Target, a nucleotide-binding universal stress protein of the UspA family from Archaea: MDVLVAVDGSENCERAIRAAAEFSDRYDAALHVVHVSDSETTATERVIAHAERVLAAVDSDADVELDVIEMTLPTDREVAKELLDLVEHEGFDHVFMGHHGAGVVERAILGSAAEGVVRNATVPVTVVP

Starting design, a 63-residue minibinder: NLPYDTSNPIFAKIPLLPDSDSYLYGGIYPDKDDPNKLYFVDEDGNVYELPPEYTDFYAKLFR

Predicted structure:
Amino acid sequence: MDVLVAVDGSENCERAIRAAAEFSDRYDAALHVVHVSDSETTATERVIAHAERVLAAVDSDADVELDVIEMTLPTDREVAKELLDLVEHEGFDHVFMGHHGAGVVERAILGSAAEGVVRNATVPVTVVP
Amino acid sequence: NLPYDTSNPIFAKIPLLPDSDSYLYGGIYPDKDDPNKLYFVDEDGNVYELPPEYTDFYAKLFR
Repeated sequence: MDVLVAVDGSENCERAIRAAAEFSDRYDAALHVVHVSDSETTATERVIAHAERVLAAVDSDADVELDVIEMTLPTDREVAKELLDLVEHEGFDHVFMGHHGAGVVERAILGSAAEGVVRNATVPVTVVP
Repeated sequence: NLPYDTSNPIFAKIPLLPDSDSYLYGGIYPDKDDPNKLYFVDEDGNVYELPPEYTDFYAKLFR
């Protein structure tokens, strides 16, 4: 079993990482952590470092992978499509995401990227508040 | 008045229907009075009580 968690450096992504790690431990699954971005910049490095700190805090040895898409400032729909393509291509069995991406602070609002993934995925998805 | 708290849902696509190969999309909500009791509400407003095998994991996420 292979579990995917998408990370973006937000507070919601911390809880999503913890939930995905708990699920993976409970069901003896391999945890895969990915960040989708248009570039390999200092901002991207901060997102990766943040996810690595959260993984260390839960004693996970998962690596954080950067998935660079060849378009500038991708929309939430384009991020969702890339994640769905990863699920179909890599064969993940469950997807975890935060409720919303960077720049959205309301916990009860489902972000466009998370909504796109959960509505269109062919595998189970959990969106963590 | 609903029996569940709508303030902080977990949105999920999960297999709730027996004998179905498909997943339901909806919100998972805790009971207002019992934090170990969870409801799944689909897009049509149908309410399901979450089975015990799902409840253990998802209940932990509300804590």

The site centres on the target strand V125 to V127, which pairs with the binder's first strand through the backbones of binder F11 and K13. Binder Y23, Y25 and E43 meet the preceding target stretch, V118 to P124. The binder's helix sets its F57 against target A19, F23 and F96, with the target's charged E22 and R26 alongside.

All structures and binding effects here are computed estimates that would need confirming by experiment. Each variant is compared with the reference, the best design up to that point.

## Variant 1: S22K, Y23L, G27A

With S22K, Y23L and G27A, the binder is predicted to hold the target more tightly. Only binder position 23 makes steady contact, and leucine covers target T122, V123 and P124 just as tyrosine did. A compact aliphatic side chain may suit this largely nonpolar loop, though the other mutations could help through the binder's fold. All three are carried forward.

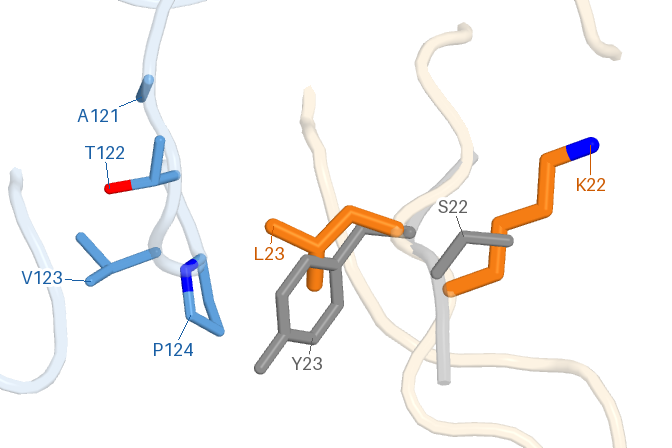
Y23L and S22K with target A121 to P124; old side chains are gray, new ones orange and target residues blue. Each close-up shows one of several predicted models, with close polar atoms joined by dashes; a bond that most other predictions lack is treated as absent in the text.

## Variant 2: A12M, K13S, F57L

Swapped into the reference, A12M, K13S and F57L severely impair predicted binding. No reliable pose emerges, so only the old contacts can guide us. Binder A12 hardly reached the target, but its neighbour K13 hydrogen-bonded to the backbone of target V118, R119 and A121. Serine may be too short for that, and leucine may cover less of the target than binder F57 did.

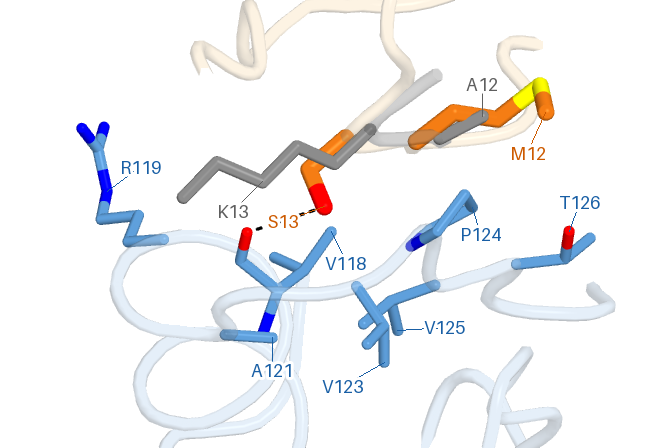
K13S and A12M with target V118, R119, A121 and V123 to T126.

## Variant 3: E43W, D56Q, F57E

Carrying E43W, D56Q and F57E, the binder is expected to bind far worse than the reference. Its placement becomes uncertain. The mutations remove the acids that formed salt bridges with target R119 and R26, and put a carboxylate where a ring lay against target F23, F96 and the acidic E22. Any of these could be costly.

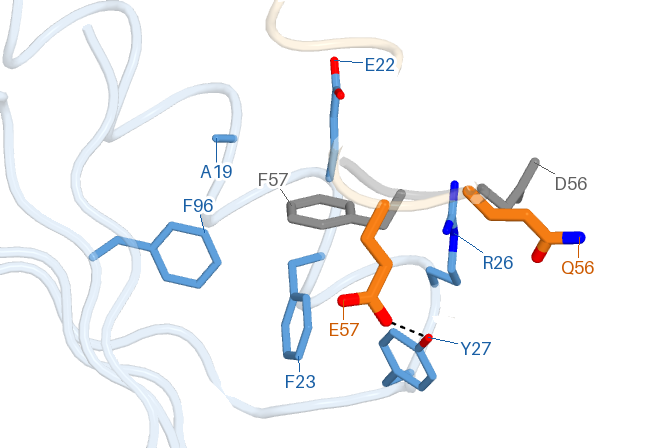
F57E and D56Q with target A19, E22, F23, R26 and F96.

## Variant 4: A12V, R63Q

For A12V and R63Q, binding is expected to rise. Alanine only grazed the target, whereas valine rests against target T126, and its branched side chain generally favors a strand. Binder position 63 makes no lasting contact either way, so valine is the likelier contributor, though it is not tested alone. Both mutations join the reference.

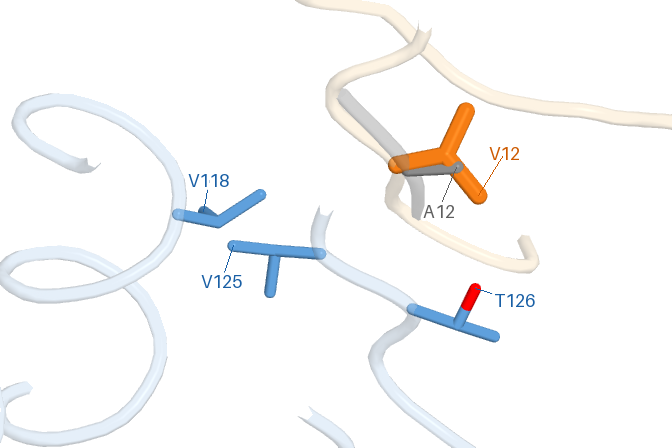
A12V with target V118, V125 and T126.

## Variant 5: F57I, Y58R, L61F

The F57I, Y58R and L61F variant is predicted to be far looser than the reference. It cannot be placed with confidence. Three contacts of the binder helix change together: the F57 ring goes, Y58 no longer offers its ring and hydrogen bond to target T126, and a bulkier residue replaces the leucine against target A19. Their effects cannot be separated.

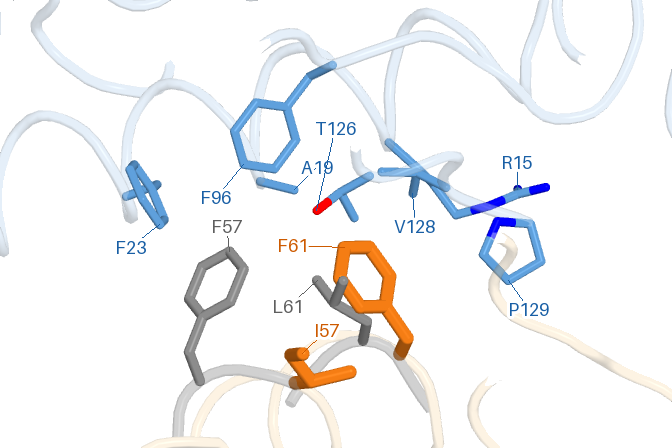
F57I and L61F laid onto the earlier design's pose, with target R15, A19, F23, F96 and T126.

## Variant 6: Y25F, F57L

With Y25F and F57L, the binder ranks below the reference in predicted binding. Binder F25 still lies against target V118 and R119. Binder L57, however, keeps only target F23, giving up A19, E22, R26 and F96. That lost packing probably explains the decline, even though binder K60 no longer sits near the like charge of target R26.

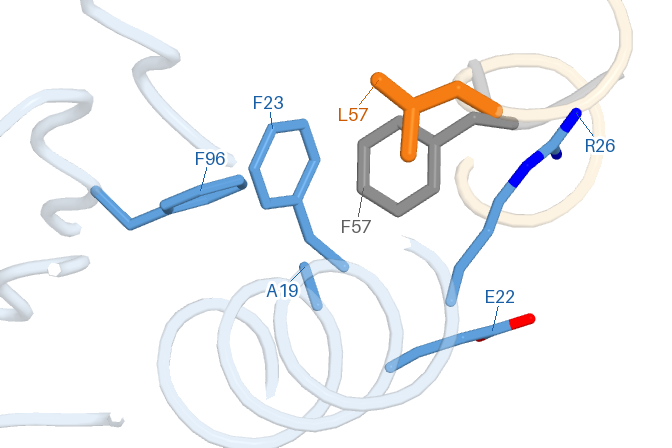
F57L with target A19, E22, F23, R26 and F96.

## Variant 7: V12M, L23K

V12M and L23K give a much looser predicted grip on the target. Methionine, though longer than valine, merely brushes target T126. Lysine still lies along target T122 to P124, but brings a charge to a loop with no acid to answer it. Both changes may contribute.

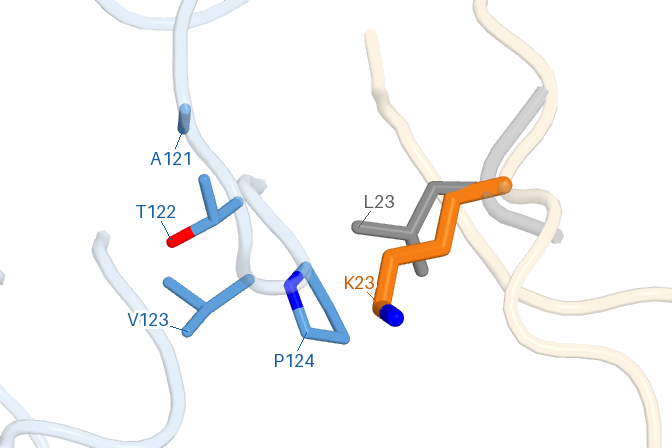
L23K with target A121 to P124.

## Variant 8: V12Y, Y25E

Introduced into the reference, V12Y and Y25E sharply weaken modelled binding. Binder Y12 loses valine's packing against target T126, and binder E25 keeps target V118 but loses R119, despite their opposite charges. A ring may suit that arginine better. New contacts from binder K13 to the target V118 backbone and from binder P15 to target P124 apparently cannot compensate.

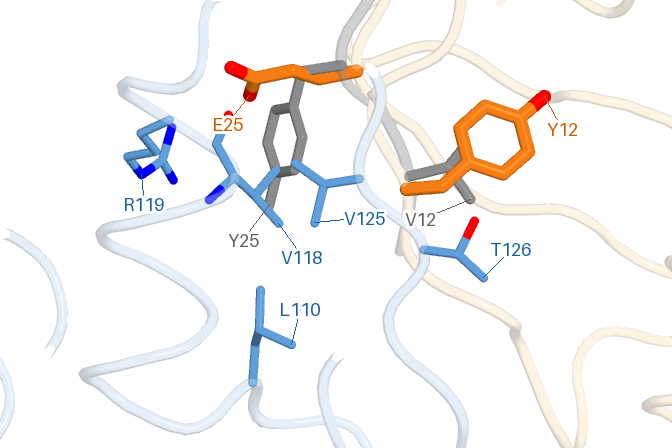
Y25E and V12Y with target L110, V118, R119, V125 and T126.

## Variant 9: T6P, P15R, T55S

Carrying T6P, P15R and T55S, the binder is predicted to bind much like the reference. Binder positions 6 and 55 have no steady target partner before or after, and position 15 only skims target P124 as either proline or arginine. These peripheral mutations are not kept.

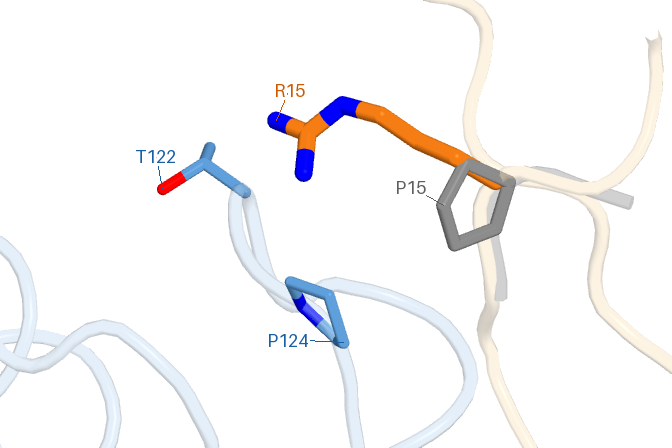
P15R with target T122 and P124.

## Variant 10: V12M, L23F, Y58F

For V12M, L23F and Y58F, binding is expected to fall steeply. There is no dependable pose to inspect. Binder F58 lacks the hydroxyl that presumably bonded to target T126, but the binder also gives up the well-packed V12 and L23, so the hydroxyl's own worth remains unknown.

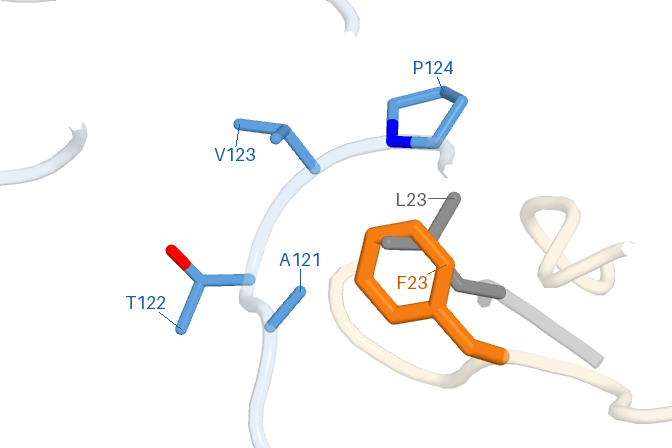
L23F with target A121 to P124.

## Variant 11: K13M, L23Y

The K13M and L23Y variant is computed to be far looser than the reference. Methionine preserves the strand pairing with target V125 and lies against target V118 and R119, but cannot donate lysine's hydrogen bonds to the backbone of target R119 and A121. That is a plausible cost, although restoring binder Y23 may also matter despite its unchanged partners.

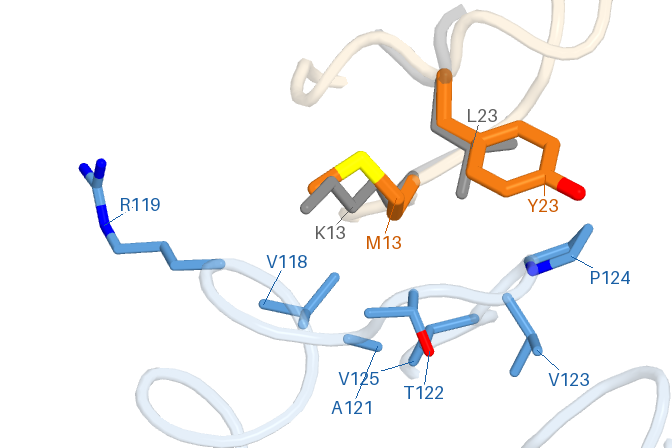
K13M and L23Y with target V118, R119 and A121 to V125.

## Variant 12: V12S, P15I, F57M

With V12S, P15I and F57M, predicted binding ranks far below the reference. The pose is unresolved. Serine offers target T126 less nonpolar surface than valine, and flexible methionine may substitute poorly for the flat ring of binder F57. Binder P15 had little contact to lose.

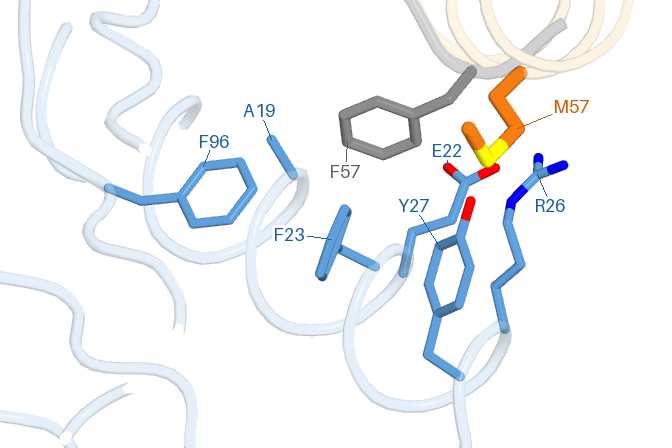
F57M laid onto the earlier design's pose, with target A19, E22, F23, R26 and F96.

## Variant 13: P30Q, Y54I

P30Q and Y54I give a tighter predicted hold on the target. Binder position 30 makes no steady contact, and binder I54 just reaches target Y27, where tyrosine had no stable partner. These contacts explain little. Elsewhere, binder L61 gains a backbone hydrogen bond to target R15, so the helix may settle differently. Both mutations are carried forward.

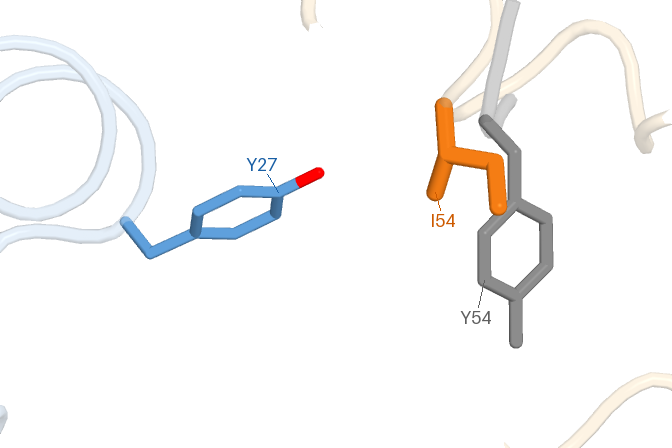
Y54I with target Y27.

## Variant 14: L23Y, Y58W

Swapped into the reference, L23Y and Y58W greatly impair predicted binding. Tryptophan still leans on target T126 but loses tyrosine's hydrogen bond to it. Binder Y23 meets the same target loop as leucine. The lost bond and the added bulk at either position are all possible causes.

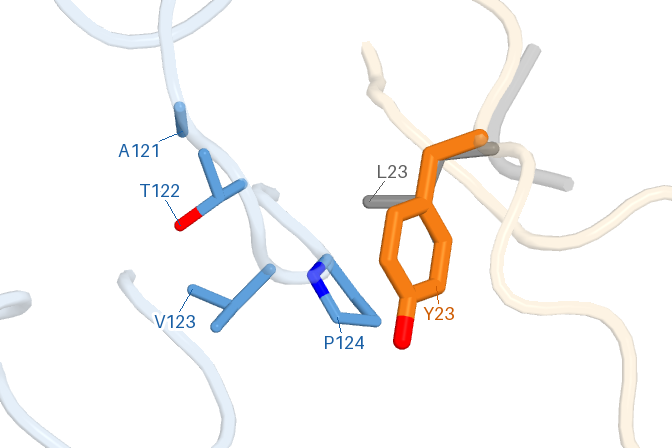
L23Y with target A121 to P124.

## Variant 15: K13N, I14L

Carrying K13N and I14L, the binder is expected to bind about as well as the reference. Asparagine keeps the strand pairing and hydrogen-bonds to the target backbone at V118 and A121, where lysine used R119 and A121. This suggests that a donor within reach matters more than positive charge. Binder position 14 remains marginal, and neither mutation is kept.

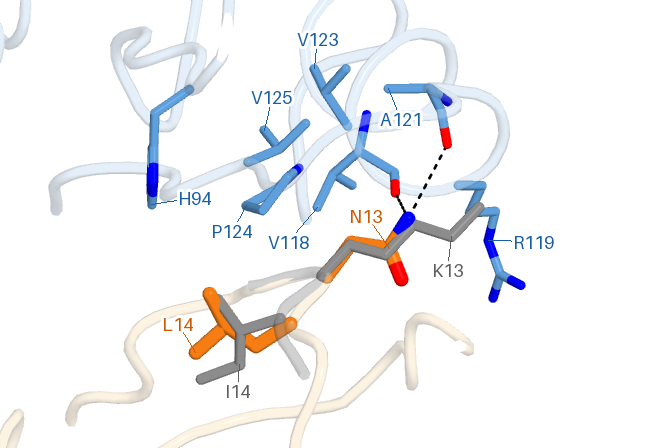
K13N and I14L with target H94, V118, R119, A121 and V123 to V125.

## Variant 16: F11R, I54M, F57R

For F11R, I54M and F57R, binding is expected to drop a long way. No trustworthy pose remains. Binder F11 had nestled against target H99, L110 and V127, and binder F57 against target A19, E22, F23 and F96. Placing charges on both largely nonpolar patches probably costs more than altering the glancing contact of binder I54.

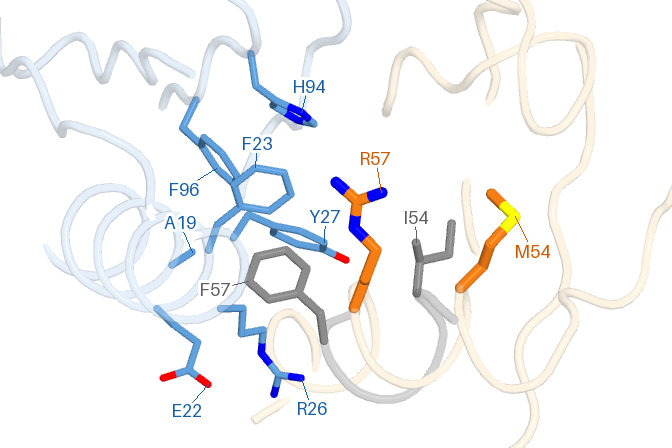
F57R and I54M laid onto the earlier design's pose, with target A19, E22, F23, Y27 and F96.

## Variant 17: F11L, F57M

The F11L and F57M variant is predicted to be looser than the reference. Binder L11 retains its backbone bond and packing with target V127 but loses target H99 and L110, while binder M57 reaches only target F23. Both replacements are hydrophobic, which suggests that the rings' size and shape matter at one or both sites. The reference stands.

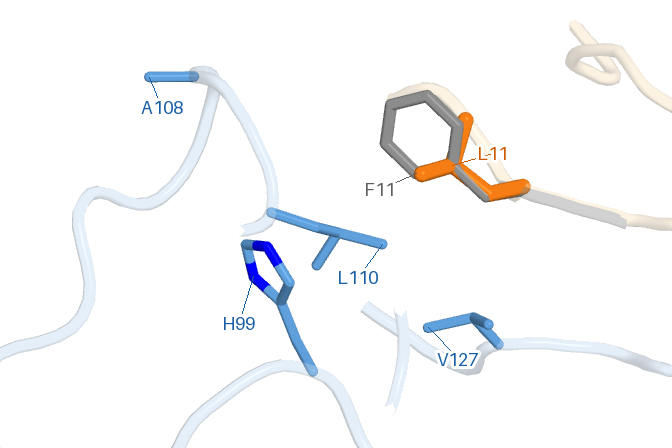
F11L with target H99, A108, L110 and V127.

## The resulting design

The best design overall carries A12V, S22K, Y23L, G27A, P30Q, Y54I and R63Q. It is predicted to bind far better than the start, with a confidently modelled interface.

Final sequence: NLPYDTSNPIFVKIPLLPDSDKLLYGAIYQDKDDPNKLYFVDEDGNVYELPPEITDFYAKLFQ

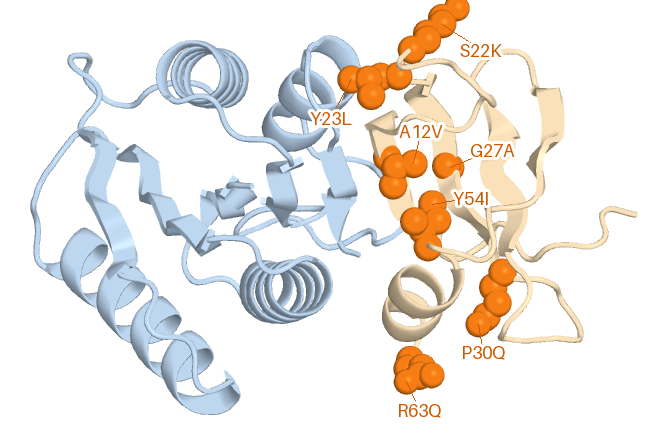
The final complex, with the target pale blue, the binder pale orange and side chains that differ from the start as orange spheres.

Because mutations always came in groups, preferences at single positions are inferences. The predictions favor a binder strand paired with target V125 to V127, carrying phenylalanine at 11, valine at 12 and, at 13, a donor such as lysine or asparagine that reaches the target backbone. They favor leucine at binder 23 against target T122 to P124, and a ring at binder 25 against target V118 and R119.

On the binder helix they favor F57, spread across the patch around target F23 and F96, and Y58, hydrogen-bonded to target T126. The best design also retains salt bridges from binder E43, D56 and K60 to target R119, R26 and E22, respectively. The predictions argue against replacing binder F11 or F57 with charged or aliphatic residues, enlarging binder V12, putting a charge or ring at binder 23, and giving up the side-chain hydrogen bonds at binder 13 and 58.